# Designing a minibinder against CheW

The target is the chemotaxis protein CheW from Lachnospiraceae.

Target sequence: MPSENTKTVLCIPGRNRRCAIEFPYIKEICKDMVMSPIPCLPAYFAGVCNYKGTVVPIAYLEEPGLPKEGEEQKNIIVILQYQKYSFGILTDQEPFLTEATPDNQIKGPEKSETGLWMEKEYYMCQDGLYFLLDLEGTVKKMVQK

Starting binder: NEFEALMREEARRNPAVAQFLDMLEQFGIDVSDFDAEELEQYPGDAMIREIRDAFRRARRAAQ

All the structures and binding effects described here are computed predictions, and none comes from an experiment.

## Helix 2 and the face around CheW's Pro57

Round 1 makes the binder swaps Gln26Val/Phe27Glu, which are predicted to be severely damaging. In the parent, the best design so far, Gln26 hydrogen-bonds to the backbone of CheW's Lys84, and Phe27 sits against CheW's Phe45, Pro57, Tyr85 and Met142. The variant has no reliable placement. Valine cannot make that side-chain bond, and a charge probably suits such a greasy patch poorly.

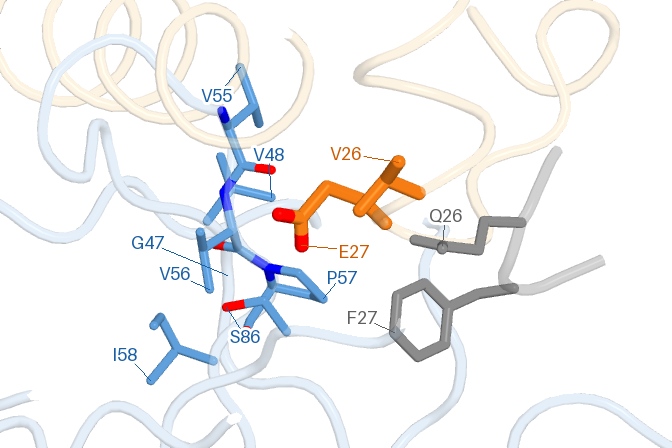
Gln26Val/Phe27Glu overlaid on the parent's pose near CheW's Val48, Val55 and Pro57, with old side chains gray, new ones orange and target residues blue. Here and below, any dashes link polar atoms that lie close in one sampled model; the text follows the consensus of the predictions, so the two can differ.

In round 2, Leu24Glu/Tyr42Leu is predicted to be damaging. Leu24 only grazes CheW's Leu41, while the binder's loop residue Tyr42 lies against CheW's Pro37 and Pro39. Aromatic rings stack well on prolines, so losing the ring may matter, but the variant docks too uncertainly to tell.

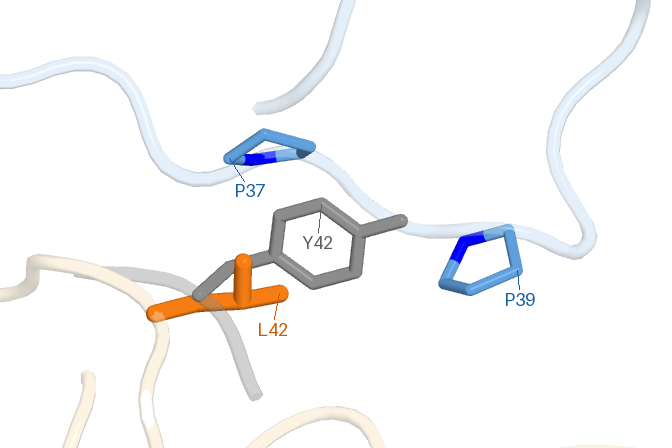
Tyr42Leu beside CheW's Pro37 and Pro39.

Met23Tyr/Glu38Gln, in round 3, is predicted to do severe damage. The parent rests Met23 on CheW's Pro57 and Glu38, from helix 3, on CheW's Pro39. No convincing complex emerges, perhaps because a rigid ring fits less easily than flexible methionine.

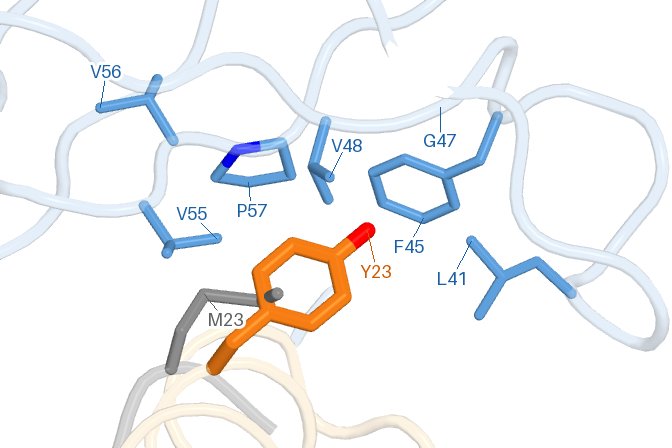
Met23Tyr among CheW's Leu41, Phe45, Val48, Val55 and Pro57.

## Helix 4 and the loop around CheW's Ile38

Round 4 brings Asp33Lys/Ile48Leu, predicted to be advantageous, and this becomes the parent. Position 33 merely brushes CheW's Cys40 before and after. On helix 4, Ile48 hardly reaches the target, whereas leucine settles against CheW's Val48 and Val55. Tyr42 also trades CheW's Pro39 for Ile38. Leucine branches farther from the backbone and plausibly reaches the valines better, though the charge reversal could contribute too.

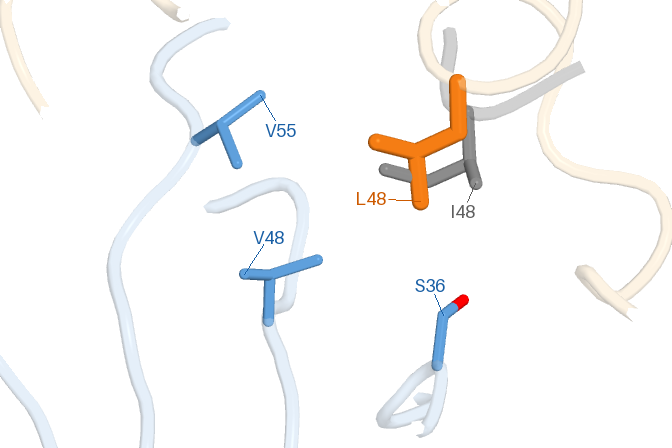
Ile48Leu with CheW's Ser36, Val48 and Val55.

The prediction for round 5, Leu39Tyr/Leu48Val, is that it is tolerated, with no real change, so the parent stays. Leu39 scarcely meets CheW's Ile38, while tyrosine lies on CheW's Pro39 and Cys40 and hydrogen-bonds to the Pro39 backbone. The binder's shorter Val48 leaves the target valines for CheW's Ser36 and Ile38. Gains and losses may cancel.

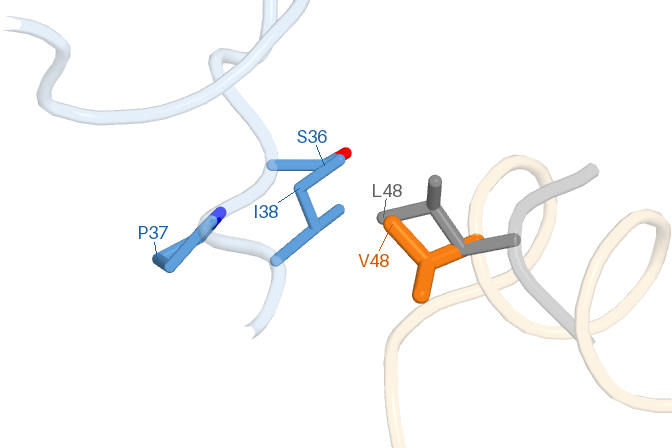
Leu48Val near CheW's Ser36, Pro37 and Ile38, with the old binder overlaid on the new pose.

Round 6 tries Phe34Tyr/Leu39Asn and is predicted to be highly damaging. The binder's loop residue Phe34 normally covers CheW's Ile38 and Cys40, with Leu39 at the edge of that contact. Both swaps add polarity beside a largely nonpolar loop, which may be why no dependable pose is found.

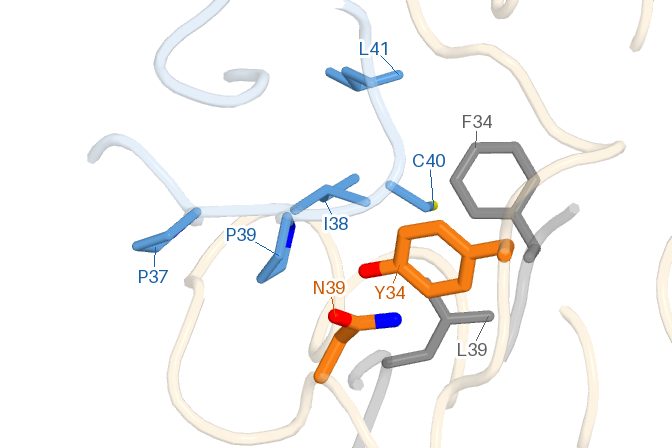
Phe34Tyr/Leu39Asn overlaid on the parent's pose along CheW's loop from Pro37 to Leu41.

## Along helix 2 and the binder's loops

Severe damage is predicted for Gln19Lys/Phe27Leu in round 7. The parent's Gln19 lies along CheW's Thr54 and Val55 and hydrogen-bonds to the Val55 backbone. Lysine replaces that amide with a charge, while leucine offers less surface than the Phe27 ring. The variant cannot be placed with confidence, and either swap could be responsible.

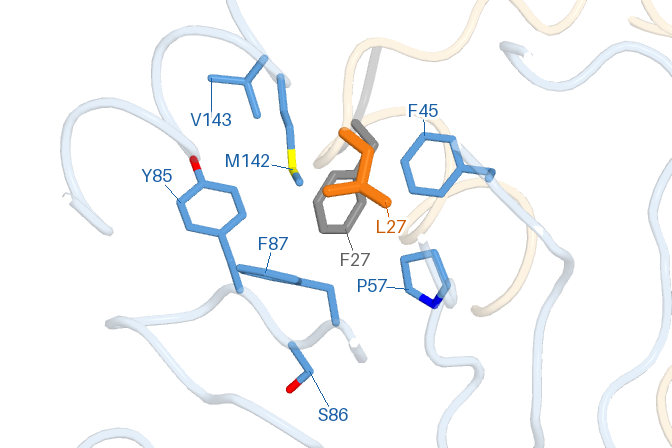
Phe27Leu facing CheW's Phe45, Pro57, Tyr85 and Met142.

Round 8, Phe27Leu/Leu48Ala, is also predicted to be severely damaging. The binder shifts, and Leu27 keeps CheW's Phe45 but loses Pro57, Tyr85 and Met142, despite a new backbone hydrogen bond to CheW's Gln144. Ala48 lets go of the target valines. Both side chains seem too small for their sites.

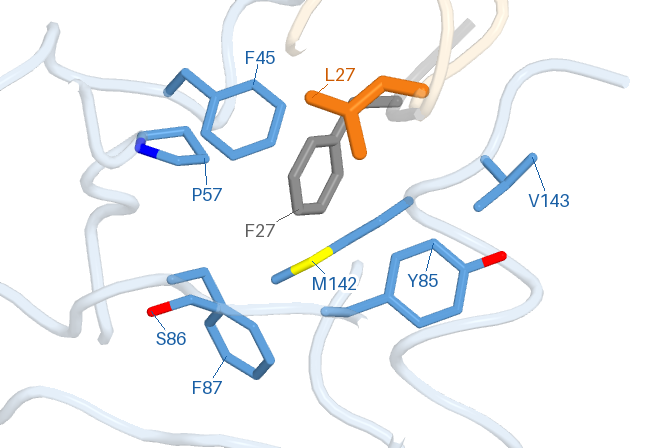
Phe27Leu with CheW's Phe45, Pro57, Tyr85, Phe87 and Met142.

For round 9 the swaps are Gln19Tyr/Glu38Phe, predicted to be damaging. Tyr19 spreads over CheW's Gly53, Thr54 and Val55 but gives up the backbone hydrogen bond, and Phe38 simply takes over glutamate's contact with CheW's Pro39. The added ring surface apparently does not make up for what is lost.

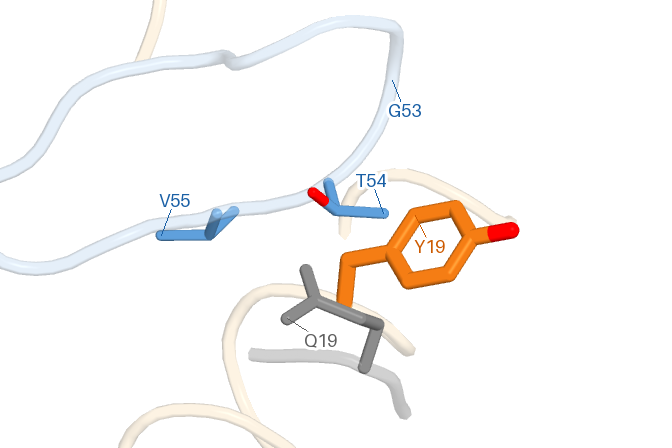
Gln19Tyr over CheW's Gly53, Thr54 and Val55.

Phe34Leu/Asp45Ser follows in round 10 and is predicted to be very damaging. It shrinks the binder's cover over CheW's Ile38 and Cys40 and replaces the loop aspartate that hydrogen-bonds to CheW's Asn50. The shorter side chains may fail to reach, though there is no trustworthy pose to check.

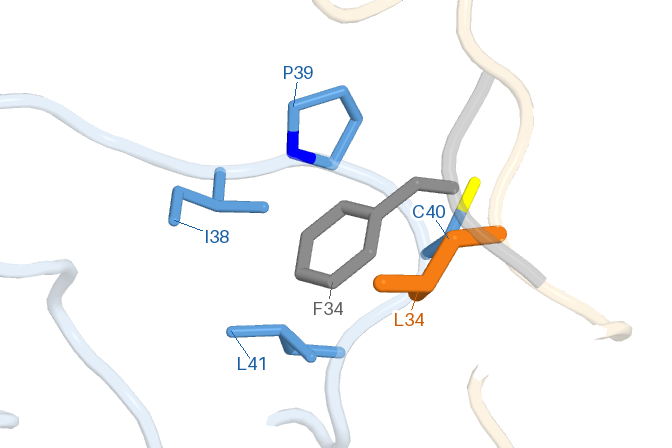
Phe34Leu beside CheW's Ile38, Pro39, Cys40 and Leu41.

## The surface around CheW's Val48 and Val55

In round 11, Gln26Asn/Met47Phe is predicted to be strongly advantageous and is carried forward as the parent. Met47, on helix 4, lies by CheW's Asn50 and Gly53; with the pose shifted, Phe47 instead covers CheW's Ser36, Ile38, Val48 and Val55. Asn26 keeps the contact with CheW's Tyr85 and recovers the Lys84 backbone bond, which the previous parent lacks. Phe20 moves from CheW's Val55 to Val48, Phe27 gains a backbone bond to CheW's Gln144, and Gln19 loses its hydrogen bond. Burying a ring on nonpolar surface is an attractive explanation, but neither swap is tested alone.

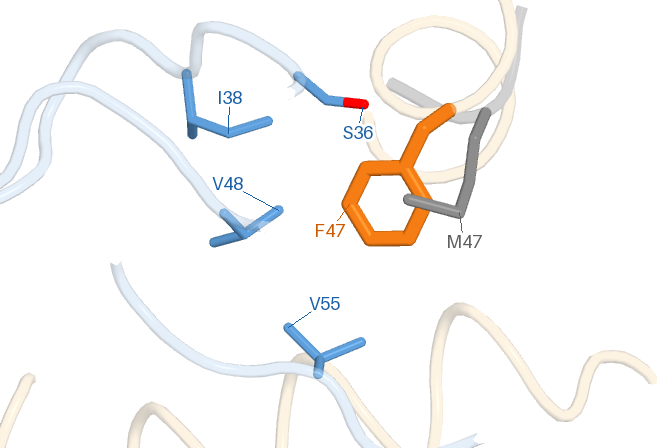
Met47Phe against CheW's Ser36, Ile38, Val48 and Val55, with the old binder overlaid on the new pose.

Round 12 introduces Met23Phe/Glu38Tyr, predicted to be severely damaging. Phe23 adds CheW's Leu41 and Val48 to methionine's contacts with Val55 and Pro57, and Tyr38 stays on CheW's Pro39 and Cys40. However, the binder's Phe20 comes off CheW's Ile38 and Val48, suggesting that the new ring at 23 crowds out its neighbor.

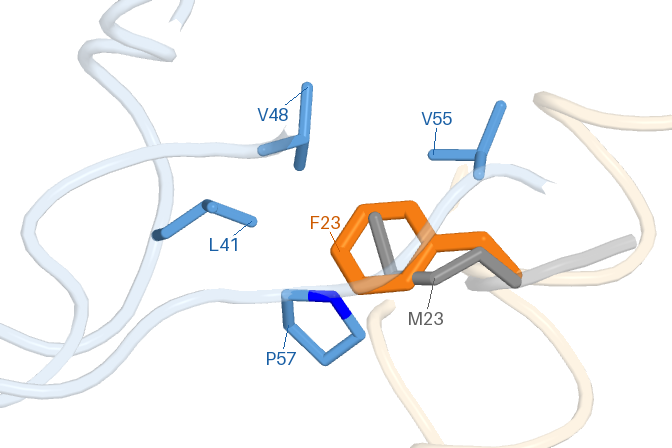
Met23Phe among CheW's Leu41, Val48, Val55 and Pro57.

With Phe20Tyr/Gly28Val, round 13 is predicted to be heavily damaging. Phe20 sits on CheW's Ile38 and Val48, where a hydroxyl may find no partner. Gly28, just past helix 2, only skims CheW's Gln144, but valine could strain the turn there. The docking is too uncertain to separate these ideas.

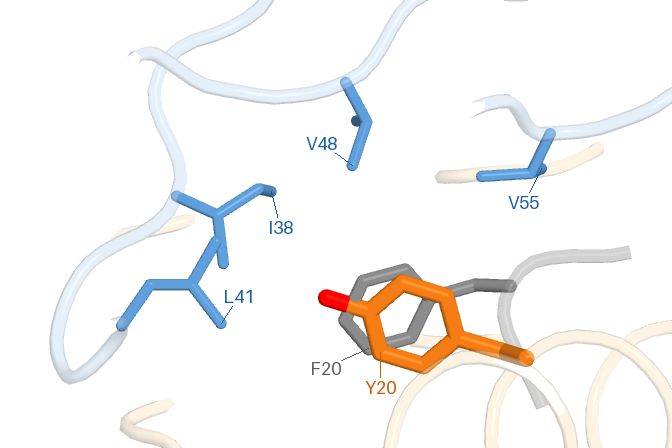
Phe20Tyr near CheW's Ile38, Leu41, Val48 and Val55.

## The end of helix 2 and CheW's C-terminus

Round 14 pairs Phe27Arg/Tyr42Phe, and severe damage is predicted. Arginine brings a charge to the nonpolar site around CheW's Phe45 and Pro57, while Phe42 retains the ring that the parent lays on CheW's Pro37 and Pro39. No credible pose results. Arginine, the more drastic swap, is the likelier cause.

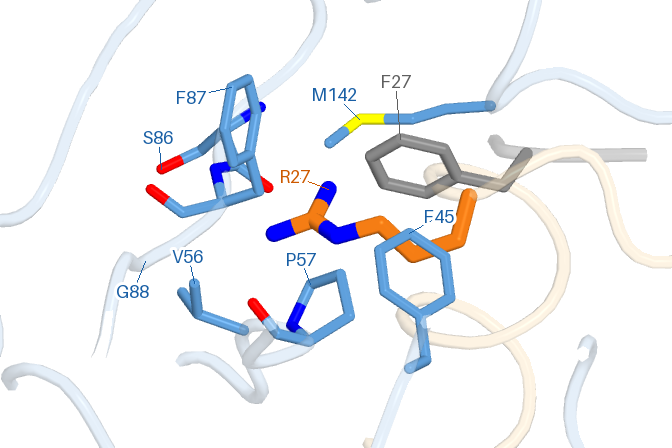
Phe27Arg overlaid on the parent's pose near CheW's Phe45, Pro57, Phe87 and Met142.

Ala16Lys/Asn26Lys, round 15, is predicted to be very damaging. Ala16 just brushes CheW's Val55, and Lys16 finds no stable partner. Lys26 still touches CheW's Tyr85 but drops the Lys84 backbone bond, and Phe27 loses its bond to CheW's Gln144. An amide seems better suited to position 26 than a positive charge beside a target lysine.

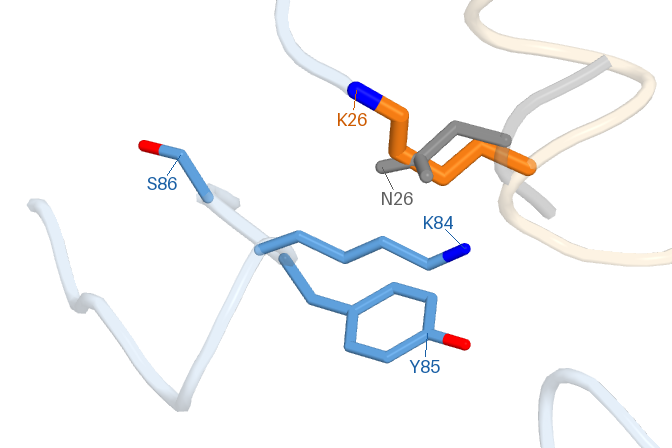
Asn26Lys beside CheW's Lys84, Tyr85 and Ser86.

In round 16, Phe27Leu/Phe47Leu is predicted to be severely damaging. The pose shifts, Leu27 holds only CheW's Phe45, and Leu47 retreats to CheW's Asn50 and Gly53, where methionine used to sit. Asn26 also loses its hydrogen bond. Leucine appears unable to span the surface that either ring covers.

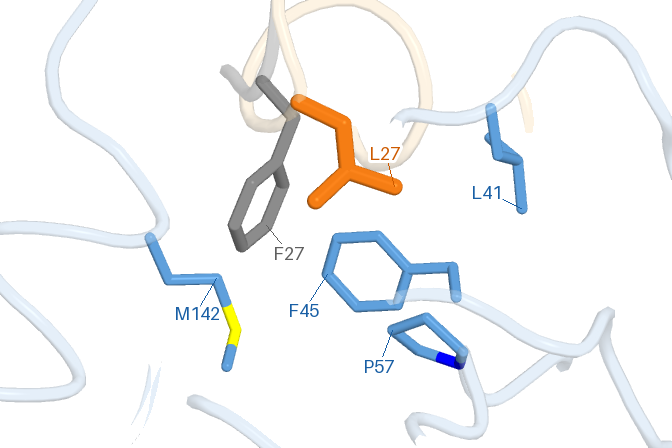
Phe27Leu near CheW's Leu41, Phe45, Pro57 and Met142, with the old binder overlaid on the new pose.

Round 17 makes Ile29Gln/Asp45Thr, predicted to be highly damaging. The binder's loop residue Ile29 touches CheW's Pro42 and Phe45, but glutamine keeps only the proline. Asp45, which in this parent hydrogen-bonds to CheW's Ser36, gives way to a threonine that hardly reaches it. Phe20 and Asn26 lose contacts as well, so the loops may help seat helix 2.

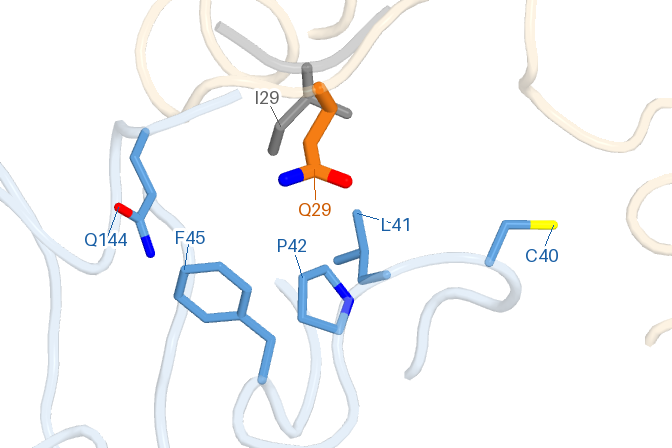
Ile29Gln near CheW's Leu41, Pro42, Phe45 and Gln144.

For Met23Phe/Gly28Thr in round 18, the prediction is severe damage. Thr28 hydrogen-bonds to the backbone of CheW's Val143 and touches Lys145, and Phe23 again reaches CheW's Leu41 and Val48. Yet Phe20 leaves that valine and Asn26 loses CheW's Lys84 and Tyr85. The new contacts seem to come at the expense of more useful ones.

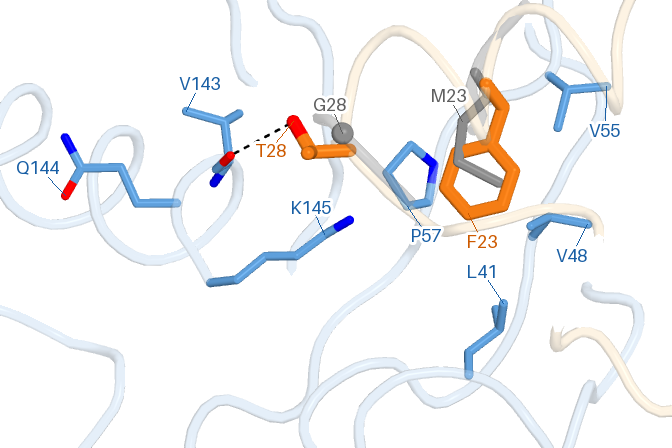
Met23Phe/Gly28Thr with CheW's Leu41, Val48, Val55, Pro57 and Val143 to Lys145.

## The whole interface

The best design is the one from round 11, carrying Gln26Asn/Asp33Lys/Met47Phe/Ile48Leu. Its modelled interface is confident, and it is predicted to be far better than the starting binder.

Final binder: NEFEALMREEARRNPAVAQFLDMLENFGIDVSKFDAEELEQYPGDAFLREIRDAFRRARRAAQ

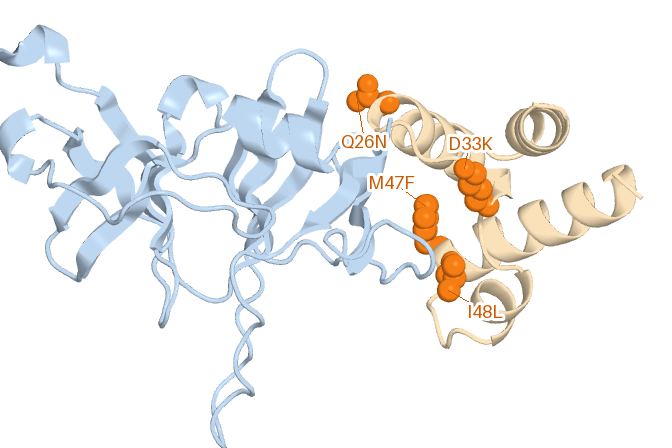
The final complex, with CheW pale blue, the binder pale orange and side chains that differ from the start as orange spheres.

Because every round combines swaps, preferences at single positions remain inferences. The predictions favor binder phenylalanines on CheW's nonpolar patches: Phe27 on Phe45, Pro57, Tyr85 and Met142; Phe47 and Phe20 around Ile38 and Val48; and Phe34 on Cys40. Between these rings they favor a flexible Met23. Position 48 suits a medium aliphatic side chain such as leucine, whose contacts in the final pose have moved to CheW's Ile38 and Pro39.

Around the rim, they favor Asn26 bonding to CheW's Lys84 backbone, Asp45 bonding to CheW's Ser36, nonpolar Ile29 against CheW's Pro42 and Phe45, and Tyr42 on CheW's Pro37 and Pro39. They argue against a charge or a smaller side chain at binder position 27, a ring at 23, lysine at 26, added hydroxyls at 20 or 34, and branched replacements for Gly28. Extra contacts are not expected to help when they displace those already holding the binder in place.